Shaping a minibinder against a Campylobacter antitoxin

How does a small helical protein hold on to a surface that offers few side chains to grip? That is the problem posed by this site on a putative antitoxin component of a Campylobacter toxin-antitoxin system. One helical stretch exposes glycines, another mixes aliphatic side chains with a serine, an aspartate and a tyrosine, and a loop runs between them. A binder has to cover the nonpolar patches while leaving the polar groups with partners or access to water. All structures here are computed, and every change in binding is a prediction rather than a measurement.

The target sequence, possibly one domain of the protein, is MYNKRNLQRLELISKKIDAIQQICKIGVEKALADELRDRPAIIMHLISCNEQLQKIQDSGDIDILSIFAPSDIAGFRGIRNASAHDYEGLNLAIVQSVVSDYLPSIKQNIDKFLKNKI

The starting 64-residue binder is MTKIERIAEEAKKHTGIALLFKIQDLVKEVKKEGGSIEEAMAILKEVVGDDEKYLSELEKMWNN

Here is the predicted structure of the unmutated complex.
């Protein structure tokens, strides 16, 4: 039986990915070019995803964590660390690749898991 | 062991999003030492082979 709080955390991650995908309907490159609104929103949602993943990891829920490749968990931490500013910043080419090439399958895996366990 | 060699060895331990950050480290260090995109590509190919996804990421980062 899965921890109900961790299921809510997964649902929040899926909703944050949805928000990123909605912002990027105009095109990921265009969204990231908007320094004032879309870029900050995308990055904030990615940071929020990392925050929820970290809470799941801290809870020790191995079964829920198995939804994610370990490298993707480390990658979300890398995004959060790079976005903390002041030294190198977050490379937007990496953000573009994450949104375009990694988030869709991550969301699909979360949604499939939640559908089978509700 | 050089810094570039350490970056390449560390990159072998990663895939996915985490590897993208290691590719960025490689690009930065090769540029810092006055190297070329071809030198960086040769090093990355030893890590990922001919995986075009990662090779194209290096190219994007180099030109950015």
């Amino acid at each position: 039986m899965y921890n109900k709080r961790n299921l809510q955390r997964l649902e929040l991650i899926s909703k944050k990915i949805d928000a990123i995908q909605q912002i990027c309907k105009i095109g990921v490159e265009k969204a990231l070019a908007d320094e004032l609104r879309d870029r900050p929103a995308i990055i904030m949602h990615l940071i929020s995803c990392n925050e929820q993943l970290q809470k799941i990891q801290d809870s020790g829920d191995i079964d829920i964590l198995s939804i994610f490749a370990p490298s993707d968990i480390a990658g979300f931490r890398g995004i959060r660390n790079a976005s903390a500013h002041d030294y190198e910043g977050l490379n937007l080419a990496i953000v573009q690749s994450v949104v375009s090439d990694y988030l869709p399958s991550i969301k699909q895996n979360i949604d499939k898991f939640l559908k089978n366990k509700i | 062991m050089t810094k570039i060699e350490r970056i390449a060895e560390e990159a072998k331990k990663h895939t996915g999003i985490a590897l993208l950050f290691k590719i960025q480290d490689l690009v930065k260090e090769v540029k810092k030492e006055g190297g070329s995109i071809e030198e960086a590509m040769a090093i990355l190919k030893e890590v990922v082979g001919d995986d075009e996804k990662y090779l194209s990421e290096l190219e994007k980062m180099w030109n950015n």

Residues numbered up to 64 below belong to the binder, and higher numbers belong to the target. At the outset, the binder's second helix lays Ile17, Leu20 and Phe21 against the target's glycines and nonpolar side chains. The preceding loop approaches target Ser71, and the fourth helix presents Lys53, Glu57 and Met61. Each step makes one edit to the parent, the best design so far, and is judged against it.

Changing leucine 20 to glutamate, in the second helix, is expected to leave affinity about the same. Leucine packs against target Ile94. Glutamate keeps that contact, reaches Tyr102, and hydrogen bonds to both Ser97 and Tyr102, while the binder's Glu57 loses its bond to Ser97. The new bonds may only repay the cost of taking a carboxylate partly out of water. The parent keeps leucine.

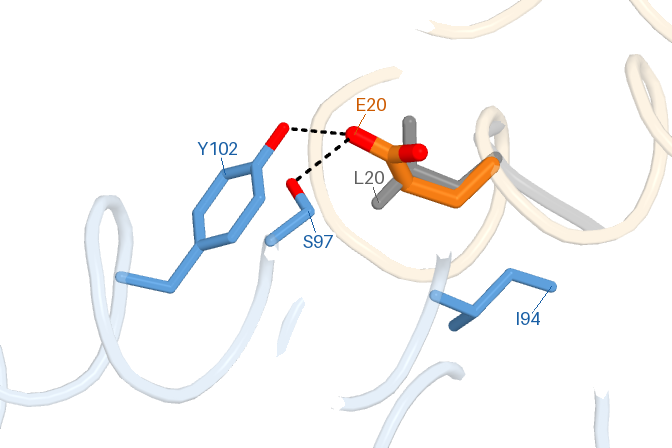
Leucine 20 to glutamate beside target Ile94, Ser97 and Tyr102, with the old side chain gray, the new one orange and target residues blue. Dashes in these pictures mark polar contacts in a single prediction; only those that persist from model to model count as bonds in the text.

In the fourth helix, lysine 53 to leucine is expected to reduce affinity. Lysine lies against target Asp101 and Tyr102, and with leucine the model finds no dependable placement for the binder. A short hydrocarbon is probably a poor neighbor for an acid and a phenol. Lysine stays.

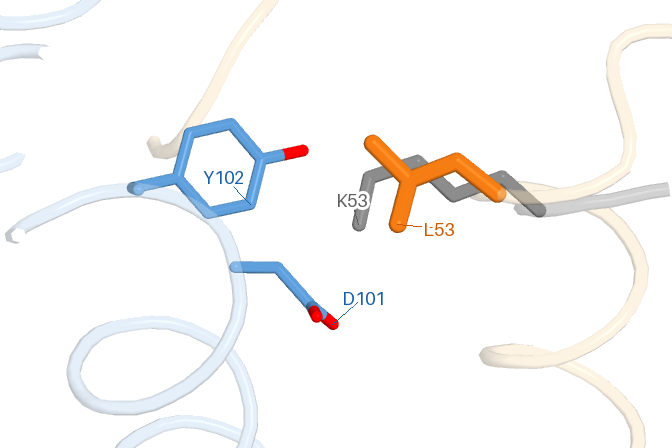
Lysine 53 to leucine, with target Asp101 and Tyr102.

The loop edit glycine 16 to alanine is expected to reduce affinity sharply. Glycine only grazes target Ser71, Asp72 and Tyr102, yet adding a methyl group leaves the complex without a reliable model. There may be no room for a side chain, or the loop may need backbone angles that glycine adopts most easily. The edit is dropped.

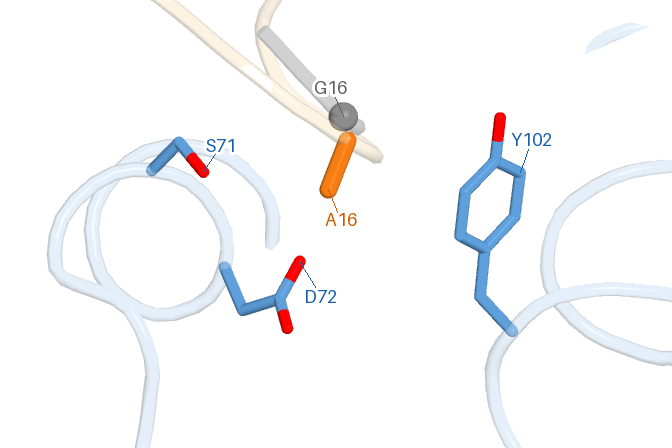
Glycine 16 to alanine, near target Ser71, Asp72 and Tyr102.

Phenylalanine 21 to leucine, in the second helix, is expected to enhance affinity greatly. The ring packs against target Gly78, Ile79, Leu90 and Ile94, whereas leucine settles over Gly75 and Gly78. Meanwhile the binder's Ile17 reaches Ile79 and its Gln24 hydrogen bonds to the backbone of Gly89 and Asn91, although Lys28 loses its salt bridge to Glu88. Glycines let a neighboring helix come close, and the smaller side chain plausibly allows the whole binder to seat better. This design becomes the parent.

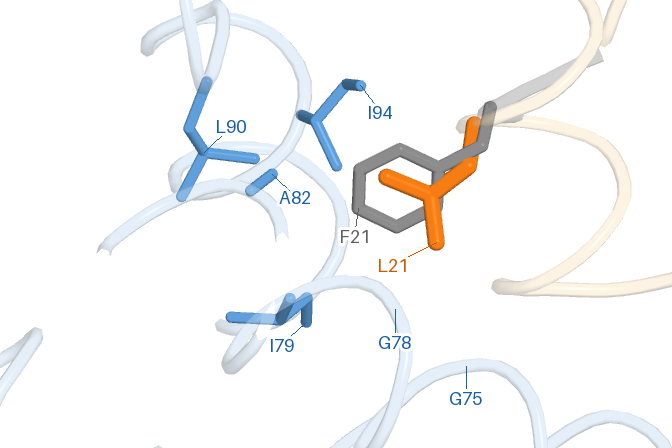
Phenylalanine 21 to leucine, among target Gly75, Gly78, Ile79, Leu90 and Ile94.

Replacing tyrosine 54 with phenylalanine, in the fourth helix, is expected to enhance affinity. Either ring merely brushes target Tyr102, and the binder's Thr15 loses its hydrogen bond to Ser71, so the contacts do not explain the gain. Removing the hydroxyl might suit the binder's own packing. Phe54 is carried forward.

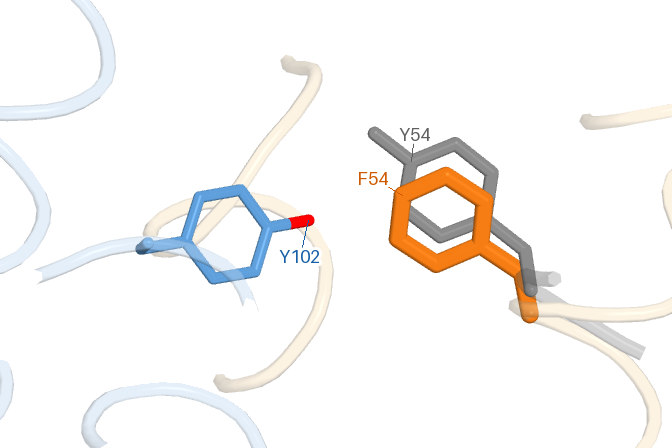
Tyrosine 54 to phenylalanine, next to target Tyr102.

With leucine 20 to tryptophan, affinity is expected to fall steeply. Tryptophan retains the packing on target Ile94 and adds packing and hydrogen bonds with Ser97 and Tyr102. Among other rearrangements, though, the binder's Lys53 loses a salt bridge to Asp101 and Glu57 loses its bond to Ser97. Glutamate reached the same partners without a penalty, which suggests that the indole's bulk disturbs its neighbors. Leucine remains.

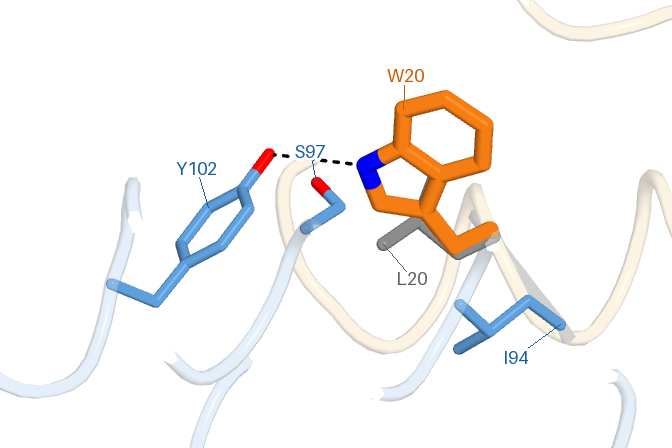
Leucine 20 to tryptophan, with target Ile94, Ser97 and Tyr102.

Back in the loop, threonine 15 to proline is expected to reduce affinity by a wide margin. Threonine now hardly meets target Ser71, while proline packs against it and forms a backbone hydrogen bond. Across the interface, the binder's Met61 loses its backbone bond to Asn91. A reshaped loop could be tilting the binder, gaining at one edge and losing at the other. The parent is unchanged.

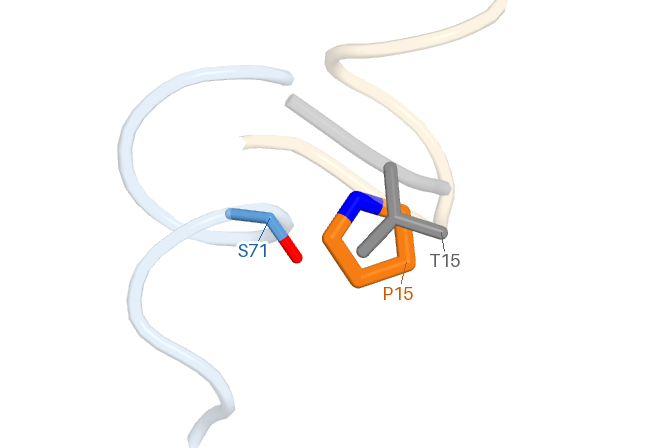
Threonine 15 to proline, beside target Ser71.

A large reduction in affinity is expected from isoleucine 17 to lysine. This second-helix isoleucine nestles among target Gly75, Ile79, Val98 and Tyr102, and the lysine variant cannot be docked with confidence. Burying a charge in that largely nonpolar pocket is likely to be costly, so Ile17 is retained.

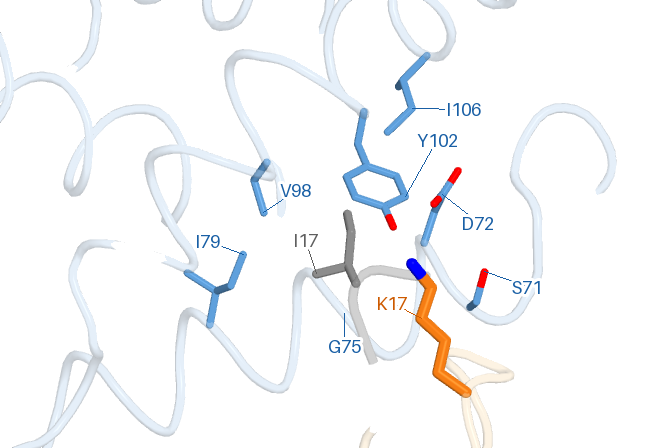
Isoleucine 17 to lysine, laid onto the parent's pose, with target Gly75, Ile79, Val98 and Tyr102.

Isoleucine 17 to asparagine is also expected to reduce affinity severely, and again no trustworthy pose emerges. Asparagine is neutral and close to isoleucine in size, so charge and length cannot be the whole explanation. The pocket lined by target Ile79 and Val98 seems to need hydrocarbon, and the parent stands.

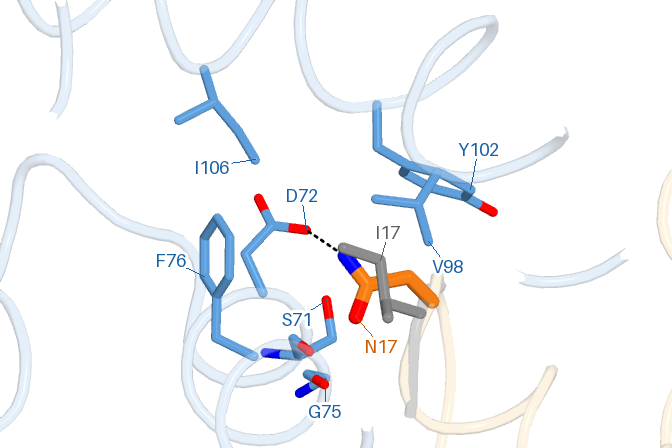
Isoleucine 17 to asparagine, with target Gly75, Val98 and Tyr102.

Lysine 53 to leucine, now made in the parent carrying Leu21 and Phe54, is expected to reduce affinity greatly. Here lysine hydrogen bonds to target Ser97, forms a salt bridge with Asp101 and packs on Tyr102. Leucine scarcely reaches the latter two, and the binder's Glu57 loses its bond to Ser97. Both tests suggest that this position needs reach and a polar tip. The edit is discarded.

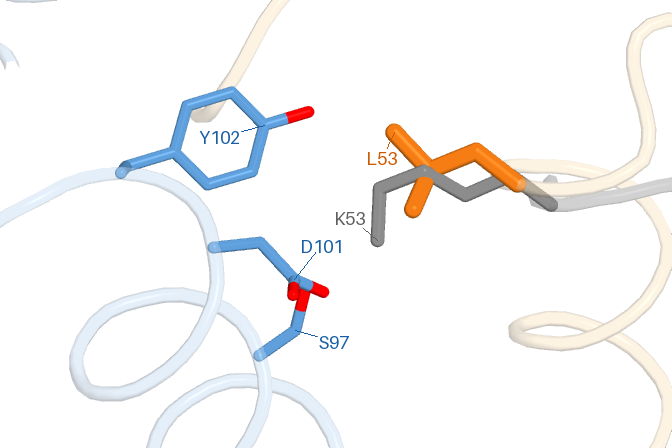
Lysine 53 to leucine, facing target Ser97, Asp101 and Tyr102.

For leucine 21 to lysine, the expectation is a major loss of affinity. Leucine covers target Gly75 and Gly78, and with lysine the binder has no convincing position. The glycine surface offers no side chain to neutralize a buried ammonium group, which probably accounts for the loss. Leu21 is kept.

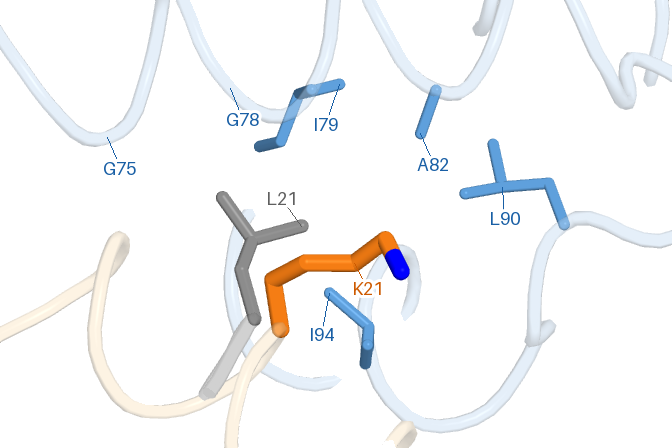
Leucine 21 to lysine, over target Gly75, Gly78, Ile79 and Ile94.

Leucine 21 to glutamine is likewise expected to reduce affinity sharply. The packing on target Gly75 and Gly78 gives way to an uncertain pose, even with no charge involved. Together with phenylalanine and lysine, this points to a need for a side chain that is both nonpolar and moderate in size. The parent holds.

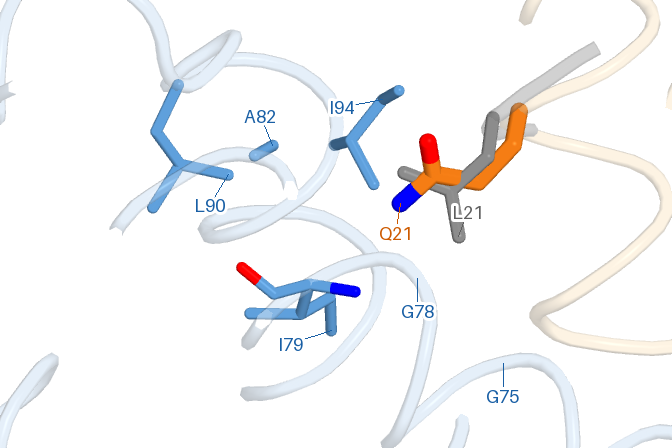
Leucine 21 to glutamine, over target Gly75, Gly78, Ile79 and Ile94.

Near the end of the fourth helix, methionine 61 to isoleucine is expected to enhance affinity. Both residues pack on target Asn91 and Ile94 and make a backbone hydrogen bond to Asn91, so the contacts alone give no reason. A branched side chain is less flexible than methionine and may give up less freedom on binding. Ile61 joins the parent.

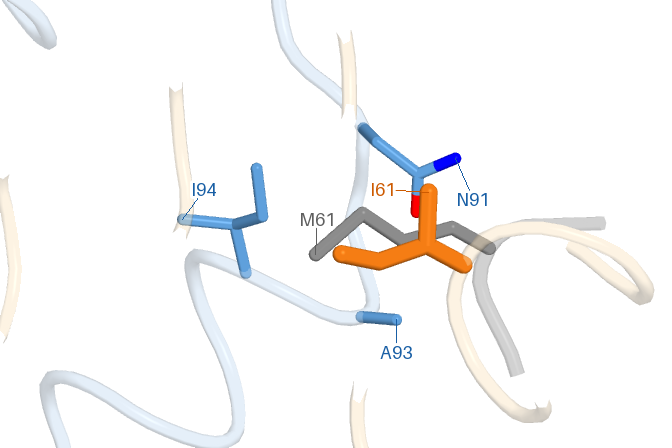
Methionine 61 to isoleucine, with target Asn91, Ala93 and Ile94.

Threonine 15 to leucine is expected to cause a large drop in affinity. Like proline, leucine turns a glancing contact with target Ser71 into a backbone hydrogen bond. The binder's Ala18 also engages Ser71 and Leu21 reaches Ile94, but Ile17 comes away from Ile79. Both replacements draw this loop toward Ser71 while a contact elsewhere is lost, so threonine may help maintain a better overall seating. It stays in place.

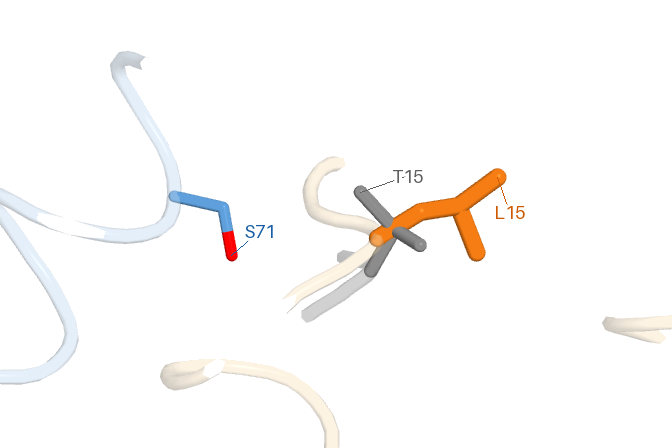
Threonine 15 to leucine, beside target Ser71.

Next door, glycine 16 to serine is expected to reduce affinity substantially. Where glycine just skims target Ser71 and Tyr102, serine hydrogen bonds to Ser71 and Asp72 and packs on Tyr102. Those additions do not explain a loss. Since alanine also fares badly, even a small side chain may strain or crowd this loop. Glycine is preserved.

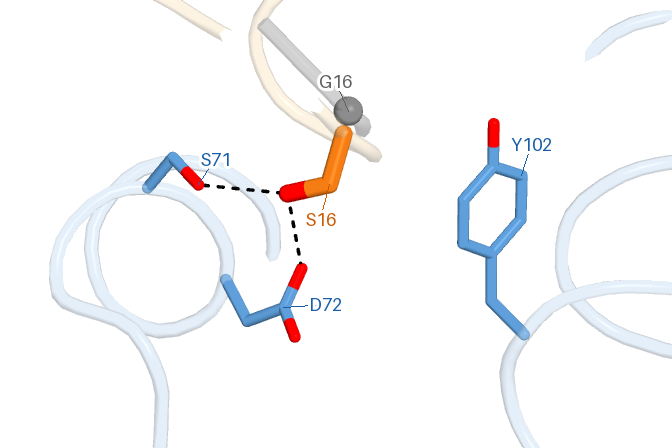
Glycine 16 to serine, with target Ser71, Asp72 and Tyr102.

Trimming isoleucine 61 to valine is expected to have little effect on affinity. Valine keeps the packing on target Asn91 and Ile94 and the backbone bond to Asn91. Changes elsewhere, including contacts between the binder's Ala18 and Ser71, bring no net benefit. The branching shared by these residues may matter more than the extra carbon. The parent keeps isoleucine.

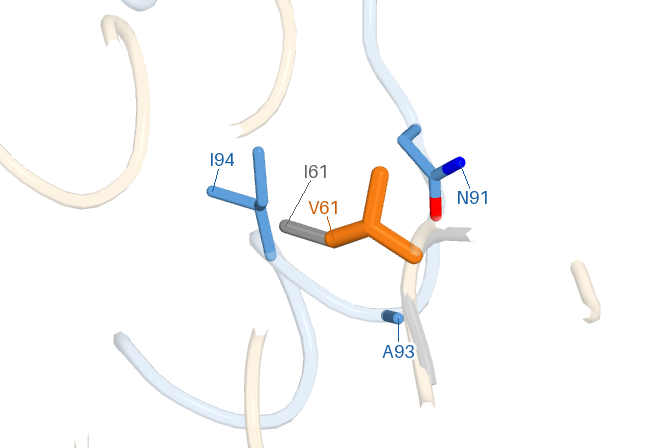
Isoleucine 61 to valine, with target Asn91, Ala93 and Ile94.

The edit lysine 53 to tyrosine is expected to enhance affinity. In the current parent, lysine makes only faint contact with target Asp101 and Tyr102. Tyrosine packs against and hydrogen bonds to both, and the binder's Leu21 gains contact with Ile94. A positive charge thus appears dispensable: tyrosine has the reach and polar tip that leucine lacks, along with a broad ring for packing. This variant is the new parent.

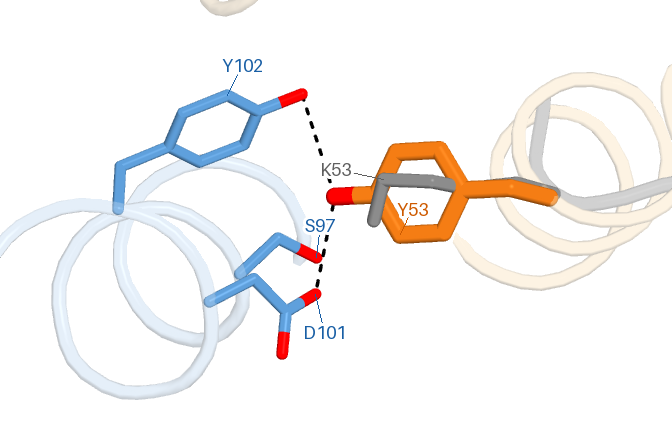
Lysine 53 to tyrosine, facing target Ser97, Asp101 and Tyr102.

Returning isoleucine 61 to methionine is expected to reduce affinity. Methionine keeps the backbone bond to target Asn91 and the packing on Ile94, and adds packing on Asn91. However, the binder's Leu21 loses Ile94 and its Asn64 loses Ala93. The longer chain may nudge these neighbors away, and the preference for isoleucine now holds in two backgrounds. Ile61 remains.

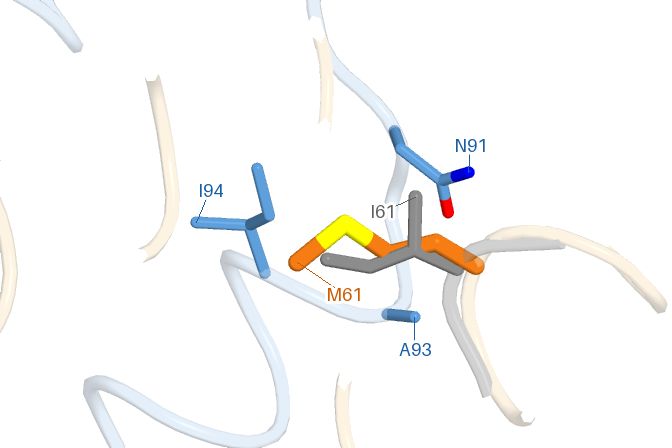
Isoleucine 61 to methionine, with target Asn91, Ala93 and Ile94.

The best design overall combines phenylalanine 21 to leucine, tyrosine 54 to phenylalanine, methionine 61 to isoleucine and lysine 53 to tyrosine. Its interface is modelled with confidence, and its predicted affinity is far better than that of the starting binder.

Its sequence is MTKIERIAEEAKKHTGIALLLKIQDLVKEVKKEGGSIEEAMAILKEVVGDDEYFLSELEKIWNN

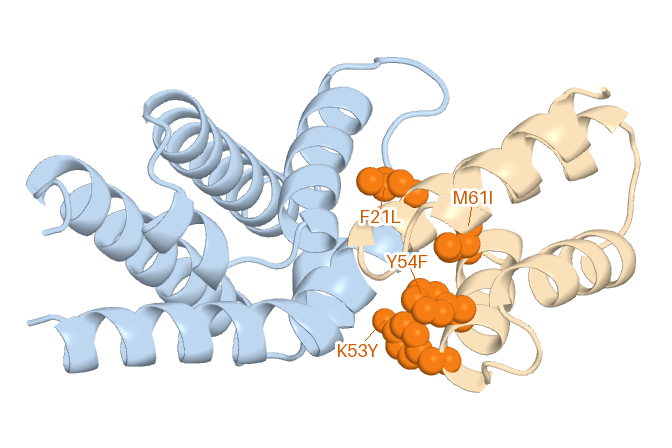
The whole final complex, with the target pale blue, the binder pale orange and the side chains that differ from the start as orange spheres.

For this target, the predictions favor a nonpolar center with well-matched polar edges. Binder Ile17 fills the pocket formed by target Gly75, Ile79, Val98 and Tyr102, and Leu21 covers Gly75 and Gly78 while touching Ile94. Position 53 does best with tyrosine, which both packs and hydrogen bonds against Asp101 and Tyr102. Position 61 prefers a compact branched residue, isoleucine or valine, against Ile94, and position 54 prefers phenylalanine to tyrosine. Position 20 accepts leucine or glutamate. Binder Gln24 bonds to the target's loop backbone and Glu57 to Ser97, though neither was edited to test its contribution.

The predictions disfavor polar or charged residues at 17 and 21, phenylalanine at 21, tryptophan at 20, leucine at 53 and methionine at 61. They also favor leaving Thr15 and Gly16 alone, since added contacts with target Ser71 do not make up for altering that loop.